# Designing a nanobody against mouse Stard4

The target is StAR-related lipid transfer protein 4 (Stard4) from Mus musculus.

Target sequence: ASISTKLQNTLIQYHSIKEDEWRVAKKVKDVTVWRKPSEEFNGYLYKAQGVMDDVVNNVIDHIRPGPWRLDWDRLMTSLDVLEHFEENCCVMRYTTAGQLLNIISPREFVDFSYTVGYEEGLLSCGVSVEWSETRPEFVRGYNHPCGWFCVPLKDSPSQSLLTGYIQTDLRGMIPQSAVDTAMASTLANFYSDLRKGLR

Starting nanobody, numbered sequentially along the chain: EVQLVESGGGLVQPGGSLRLSCAASGFTFSSYSYIGWVRRAPGKGEELVARISPSGGSTSYADSVKGRFTISADISKNTAYLQMNSLRVEDTAVYYCARKSGWSYSGTKAFDYWGQGTLVTVSS

In silico complex, binder last:
């Protein structure tokens, strides 16, 4: 099976994990962040969910690699498409700003990205890949299989439900409690920043 | 050789409508780009009024034009459009079509290609 098929199947598996396996990590307004231990690394798999006041295609277009992402995502400081395979898949390199007063220094990631249909909506997912070029101003992190499901709300066709699954190894020498705080806050801020970018 | 050619500008009374066109050549619309309409009024800076990712249909509008302007694209004609309704005197400006595209979005949100502009005058 292709890397994209394995990635997609993994995200669908995460989307099937029963509610009682998750523990609430943070709630901000109408956004809930949960977590459970990751099976990929010594850390957590995070789940986040919230309603977006926009249609699926617009929401996912603002998340996937493309021209919209840096207009709204205050954590992401750069985005480059390193290899373009199809309209729905590429290898991208992105960087993030320092967090928690630089306790977490700027990171870079090199990810395979794949966007595909899911039910009446879309799934945009990714996983880090090997890339030999490094840059001294960044710590190279690693995203284990991750992604965003976005489906229309039944009772409100102008709205959609956005559910994310994130498991990021930030690497380096960072206290685990700082990692946990940063991950939960980053996911909550993702929703508030995306909402501003959509409007 | 990427080119963007605007058309459809002109003189219109307040409350009227105009439809601007942006014919693109030298590239195909994709999810890795968006087309924007930027306007520049005399003595004022640039204002990004609308954006569209033509292949995905994603759009965004400035608050000043929401509900009055609609951006769209016809992929088969490689053309983007700006439908301007309920026009006001303050909409008077030169309107430019521009592309944000490429394989690097790093550090800047600047458009990489611009059209020559089309003048819209809203006056009694």
């Amino acid at each position: 099976a292709s890397i994209s098929t394995k990635l997609q199947n993994t995200l669908i598996q995460y989307h099937s994990i029963k509610e009682d396996e998750w523990r609430v990590a943070k709630k901000v307004k109408d956004v809930t962040v949960w977590r459970k231990p990751s099976e990929e690394f010594n850390g957590y798999l995070y789940k986040a969910q919230g309603v977006m006041d926009d249609v699926v295609n617009n929401v996912i277009d603002h998340i996937r690699p493309g021209p919209w992402r840096l207009d709204w995502d205050r954590l992401m400081t750069s985005l480059d498409v390193l290899e373009h395979f199809e309209e729905n898949c590429c290898v991208m390199r992105y960087t993030t700003a320092g967090q928690l007063l630089n306790i977490i220094s700027p990171r870079e990631f090199v990810d395979f990205s794949y966007t595909v249909g899911y039910e009446e909506g879309l799934l945009s997912c990714g996983v880090s890949v090997e890339w030999s070029e490094t840059r001294p101003e960044f710590v190279r992190g690693y995203n284990h299989p991750c992604g965003w499901f976005c489906v229309p709300l039944k009772d409100s066709p102008s709205q959609s439900l956005l559910t994310g699954y994130i498991q990021t190894d930030l690497r380096g020498m960072i206290p685990q409690s700082a990692v946990d705080t940063a991950m939960a806050s980053t996911l909550a801020n993702f929703y508030s920043d995306l909402r501003k970018g959509l409007r | 050789e990427v080119q963007l050619v605007e058309s459809g500008g002109g003189l219109v009374q307040p409350g009227g409508s105009l439809r601007l066109s942006c014919a693109a050549s030298g590239f195909t619309f994709s999810s890795y780009s968006y087309i924007g309409w930027v306007r520049r009024a005399p003595g004022k800076g640039e204002e990004l009024v609308a954006r569209i990712s033509p292949s995905g249909g994603s759009t965004s509008y400035a608050d000043s034009v929401k509900g009055r302007f609609t951006i769209s694209a016809d992929i088969s004609k490689n053309t983007a459009y700006l439908q301007m309704n309920s026009l006001r005197v303050e909409d008077t400006a030169v309107y430019y079509c521009a592309r944000k595209s490429g394989w690097s979005y790093s550090g800047t949100k600047a458009f990489d290609y611009w059209g020559q502009g089309t003048l819209v005058t809203v006056s009694s």

All structures and outcomes here are computed predictions, untested by experiment.

## CDR3 and its neighbours in CDR1

In the starting binder, Y34 rests against target P67 and W68 and hydrogen-bonds to D71. Binder K100 contacts target P67 and forms a salt bridge with D71, while binder S106 touches target S78 and hydrogen-bonds to D80. Is the nanobody a worse binder after Y34H+K100F+S106F?

Result: Yes, it is predicted to bind far worse, and the start remains the running best. No reliable bound structure emerges. Removing both partners of the acidic target D71 is a plausible cause, but the three mutations cannot be separated.

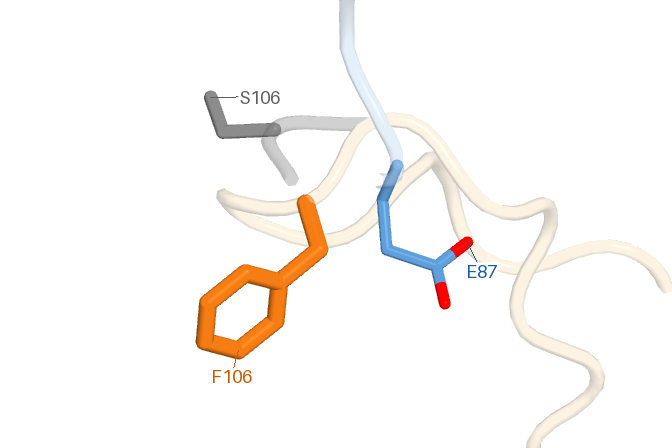
S106F near target E87, with the old binder laid onto the new pose, the old side chain in gray, the new in orange and the target in blue. Dashes in these pictures mark polar contacts in a single prediction; the text counts only contacts that most of the models share.

Binder G102 has no stable contact, while W103 lies against target V81 and H84 and pairs its backbone with that of V81. Binder S104 and S106 both hydrogen-bond to target D80. What would you expect G102A+W103T+S104V+S106T to do to binding, if anything?

Result: Probably strengthen it slightly, according to the prediction, and this mutant becomes the running best. A102 sits against target G66 and takes over the backbone bond to V81. T103 only grazes the target, V104 and T106 make no lasting contact, and binder Y105 leaves target G66, P67 and L70. The loop seems to settle differently, though the contacts do not show why that outweighs the losses.

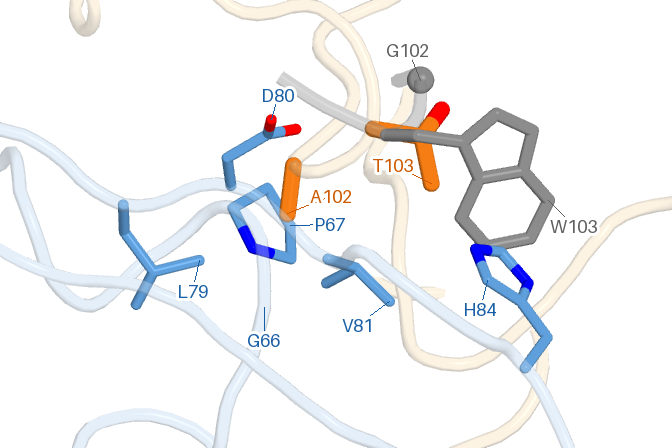
W103T and G102A beside target G66, P67, V81 and H84.

Binder S33 brushes target P67. Binder K100 hydrogen-bonds to that proline's backbone and pairs with target D71, and binder K109 leans on target L70. Imagine a mutant that differs from the running best only by S33M+K100Y+K109Y. How would its affinity compare?

Result: Its predicted affinity is far lower, with no dependable pose, and it is dropped. Tyrosine cannot supply lysine's positive charge to target D71. Both mutants with an aromatic residue at binder position 100 fare badly, which suggests that the salt bridge matters, although neither isolates it.

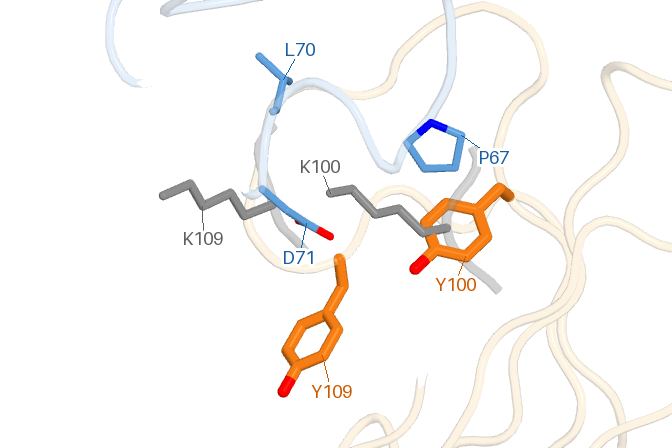
K100Y and K109Y with target P67, L70 and D71.

Binder G36 makes no consistent contact with the target, and Y105 now only skims target D80. Does binding rise after G36H+Y105S?

Result: No, predicted binding falls sharply, and the running best stands. The complex is too uncertain for contacts to explain this. One possibility is that histidine, replacing a residue with no side chain, crowds the nanobody's own fold.

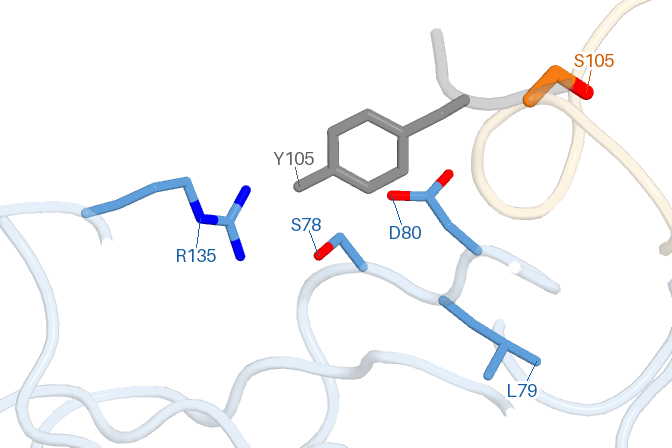
Y105S near target S78, L79, D80 and R135.

Binder S33 and Y105 lightly touch target P67 and D80 respectively, and binder T106 has no regular partner. Is the binder improved by S33V+Y105S+T106Y?

Result: It appears so, with a slight predicted gain, and all three mutations are carried forward. V33 and S105 keep the same light contacts, while Y106 gains a backbone hydrogen bond to target D80. No single mutation can take the credit. Since Y105S is tolerated here, G36H looks the likelier cause of the previous drop.

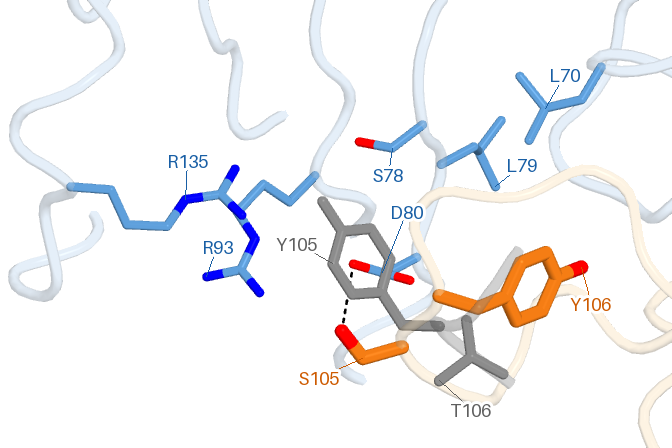
Y105S and T106Y with target L70, D80, R93 and R135.

## Around target P67, L70 and D80

Binder Y106 has its backbone hydrogen bond to target D80, and T108, further along CDR3, just reaches target L70. Does Y106T+T108I make a worse binder than the running best?

Result: Yes, it is modelled to bind worse and is set aside. Neither new residue holds a target contact, and binder A102 and T103 lose their backbone bond and packing, respectively, with target V81. The mutations may shift CDR3 beyond the positions they change.

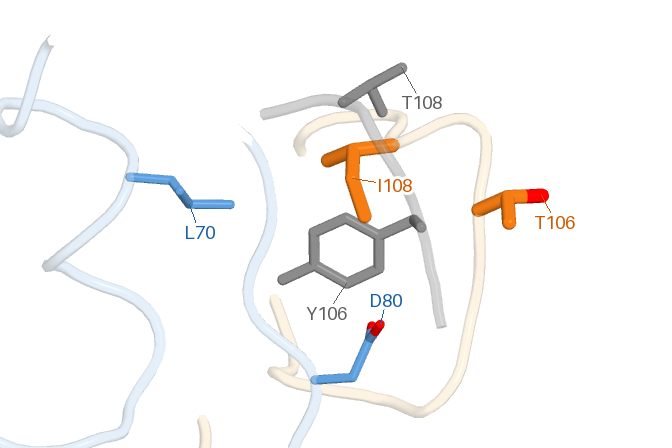
Y106T and T108I with target L70 and D80.

Binder V33, in CDR1, grazes target P67, as binder T108 does target L70. What would you expect V33I+T108I to do to the strength of binding?

Result: Probably nothing: predicted binding is about the same, so the running best is kept. I33 still grazes P67, and I108 has no steady partner. Binder A102 and T103 again lose their contacts with target V81, and binder K109 leaves target L70. New contacts may compensate, as binder G56, T103 and V104 engage target N57, L79 and S78 respectively.

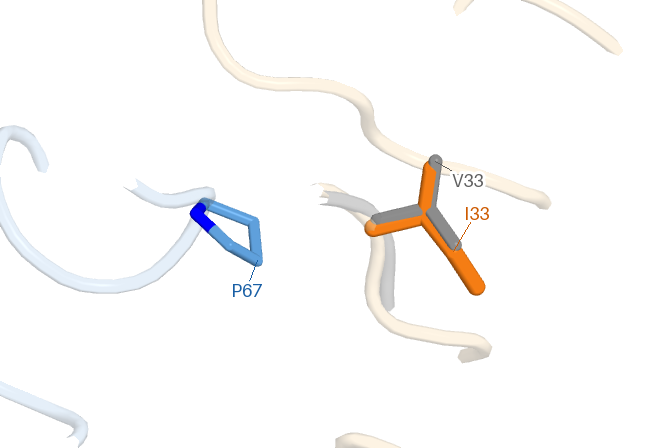
V33I beside target P67.

Imagine a mutant that differs from the running best only by Y106T, replacing the tyrosine that has a backbone hydrogen bond to target D80. How would its affinity compare?

Result: Its computed affinity is comparable, and Y106 stays. T106 only brushes D80, while binder G56, S58 and T59 gain hydrogen bonds around target N57 and N58, and binder Y32 loses one to target E87. The tyrosine seems dispensable, which points to T108I, alone or in combination, as the trouble in Y106T+T108I.

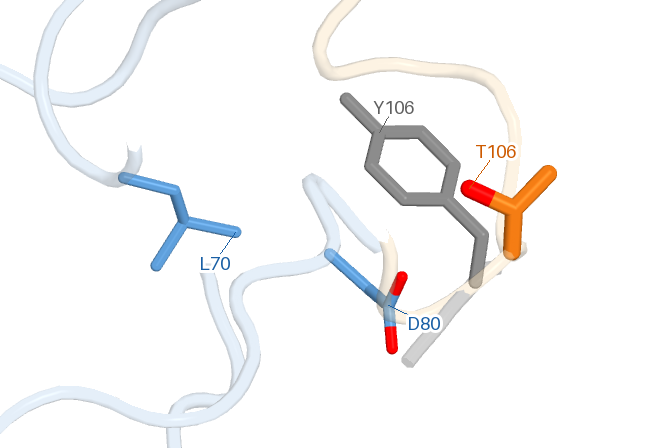
Y106T with target L70 and D80.

The running best still has Y106 bonded to target D80 and T108 at the edge of target L70. Does binding rise after Y106T+T108V?

Result: No, it is predicted to fall slightly, and the mutant is not kept. T106 lies against target D71, and V108 has no lasting contact. Despite some new packing elsewhere, binder A102 loses target G66 and its bond to V81, and binder T103 also leaves V81. Valine is about the size of threonine but lacks its hydroxyl, so that polar group may modestly help the loop's shape.

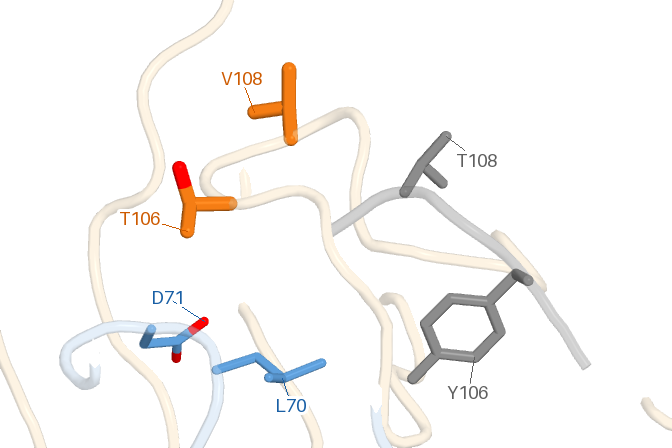
Y106T and T108V near target L70 and D71, with the old binder overlaid on the new pose.

Binder V33 makes only glancing contact with target P67. Is the binder improved by V33I alone?

Result: It appears so, by a slight predicted margin, and this becomes the running best. I33 touches P67 just as lightly, and binder G56 gains a backbone hydrogen bond to target N57, so the extra carbon may act indirectly by adjusting the loops. In V33I+T108I, a cost from T108I may have cancelled this gain.

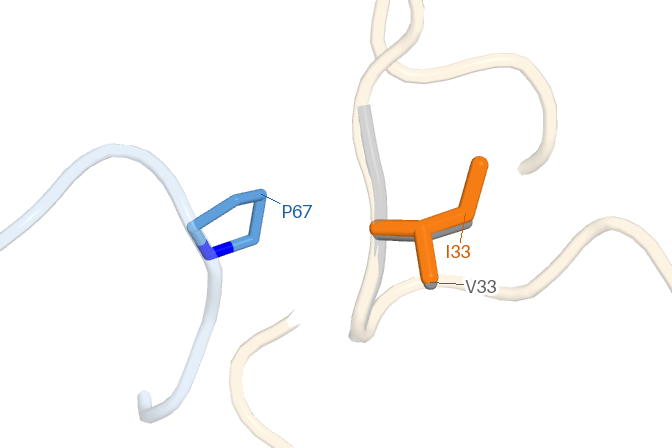
V33I next to target P67.

Binder A102 sits against target G66 and pairs backbones with V81. Binder Y106 now only skims target D80, as binder T108 does target L70. Is the binder worse after A102L+Y106T+T108V?

Result: Yes, it is predicted to bind worse, so the running best holds. L102 presses on target G66, L79 and V81, V108 meets target L70, and T106 brushes target L79 and D80. The backbone bond to V81 passes to binder V104, and binder Y32 loses its bond to target C89. Binder D63 gains a salt bridge with target R199, but binder K66 brings a like charge near that arginine. Leucine's bulk may displace the loop, though this mutant cannot isolate it.

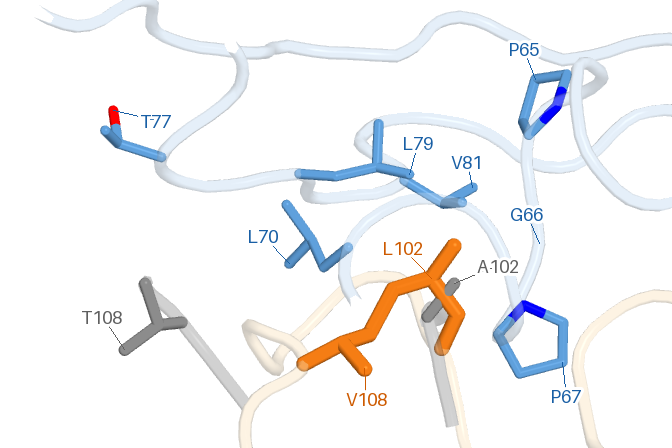
A102L and T108V with target G66, L70, L79 and V81.

## CDR2 and CDR3

Binder S55, in CDR2, is in faint contact with target E87, as binder Y106 and T108 are with target D80 and L70. What would you expect from S55K+Y106T+T108V?

Result: Probably no change: modelled binding is about the same, and the mutant is not adopted. K55 forms no salt bridge with E87, T106 grazes target L70, and V108 has no stable partner. Binder D63 pairs with target R199, perhaps offsetting the contacts that binder S58 and T103 lose with target N58 and V81. Placing opposite charges near each other does not ensure that they pair.

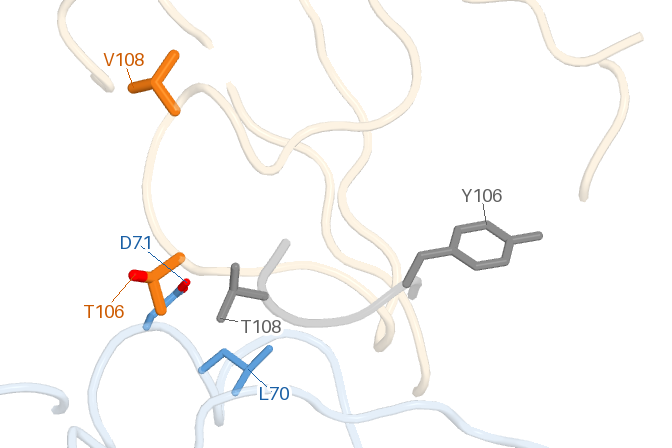
Y106T and T108V beside target L70 and D71, with the old binder superimposed on the new pose.

Binder S53 lies against the ring of target W68, and binder T108 brushes target L70. Imagine the running best with S53N+T108I. How would its affinity compare?

Result: Its predicted affinity is far lower, and it is discarded. N53 only skims target D61, P67 and W68, and I108 holds no contact. Binder Y32, Y34 and S58 each lose an interaction, though some new ones appear. The larger asparagine may fit poorly beside W68, but T108I could share the blame.

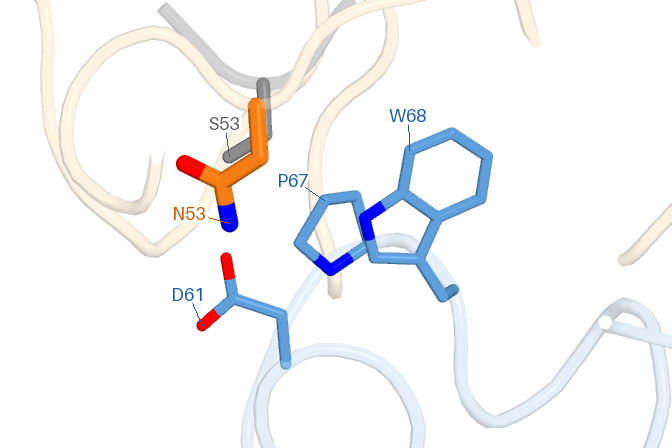
S53N with target D61, P67 and W68.

Binder G56, in CDR2, makes a backbone hydrogen bond to target N57. Does binding rise after G56T?

Result: Yes, it rises slightly in the prediction, and the mutation is carried forward. T56 keeps the bond to N57, and also rests against target D61 and hydrogen-bonds to it. A short side chain with a hydroxyl suits this carboxylate, and probably helps by adding a contact while preserving the existing ones.

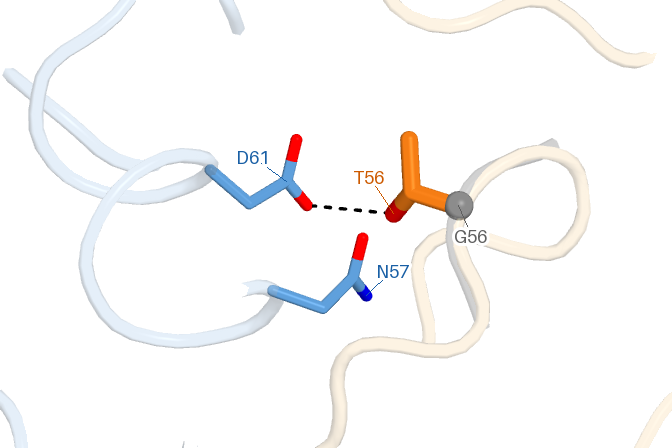
G56T with target N57 and D61.

In CDR3, binder A102 still touches target G66 and shares a backbone hydrogen bond with V81. Is the binder improved by A102L alone?

Result: It appears not; predicted binding worsens slightly, and alanine stays. L102 contacts target G66, L79 and V81 but loses the backbone bond, and binder T103 comes away from V81. Binder Y106 gains contacts with target E137 and F138, and binder Y32 with target E87. The larger side chain probably holds this stretch of backbone away from its partner.

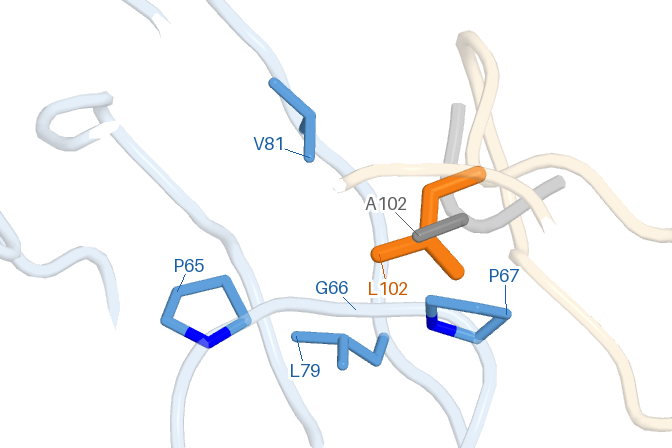
A102L with target P65, G66, P67, L79 and V81.

## The whole interface

The best design overall carries S33I+G56T+G102A+W103T+S104V+Y105S+S106Y relative to the start. Each accepted step is slight, yet together they give far better predicted binding.

Final sequence: EVQLVESGGGLVQPGGSLRLSCAASGFTFSSYIYIGWVRRAPGKGEELVARISPSTGSTSYADSVKGRFTISADISKNTAYLQMNSLRVEDTAVYYCARKSATVSYGTKAFDYWGQGTLVTVSS

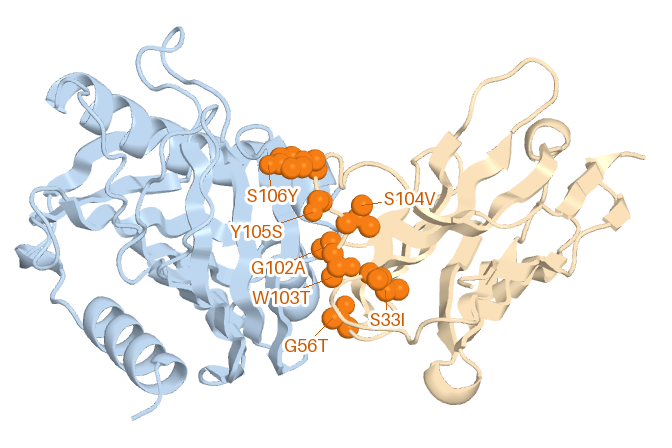
The final complex, with the target in pale blue, the binder in pale orange and the side chains that differ from the start as orange spheres.

What does Stard4 want from a binder? The predictions favor keeping the group that surrounds target P67, W68 and D71. Binder R51 and K100 offer positive charges to D71, Y34 adds a ring and a hydrogen bond, and the small serines 53, 58 and 60 fit against W68. A threonine at binder position 56 joins S58 in bonding to target D61. Binder S31 bonds to target E87, and the aromatic Y32 covers target V81, H84 and C90, though no mutant tests these two.

In CDR3, the predictions favor alanine over leucine at 102, where the backbone pairs with target V81, and lean toward keeping the polar T108. Isoleucine is slightly preferred to valine at binder position 33. Position 106 accepts threonine or tyrosine, the latter contacting target R135 in the final design.

The predictions argue against aromatic replacements for binder K100, histidine at 36 and asparagine at 53, although each appears only alongside other mutations. Overall, they favor small additions that preserve the existing salt bridges and backbone pairing.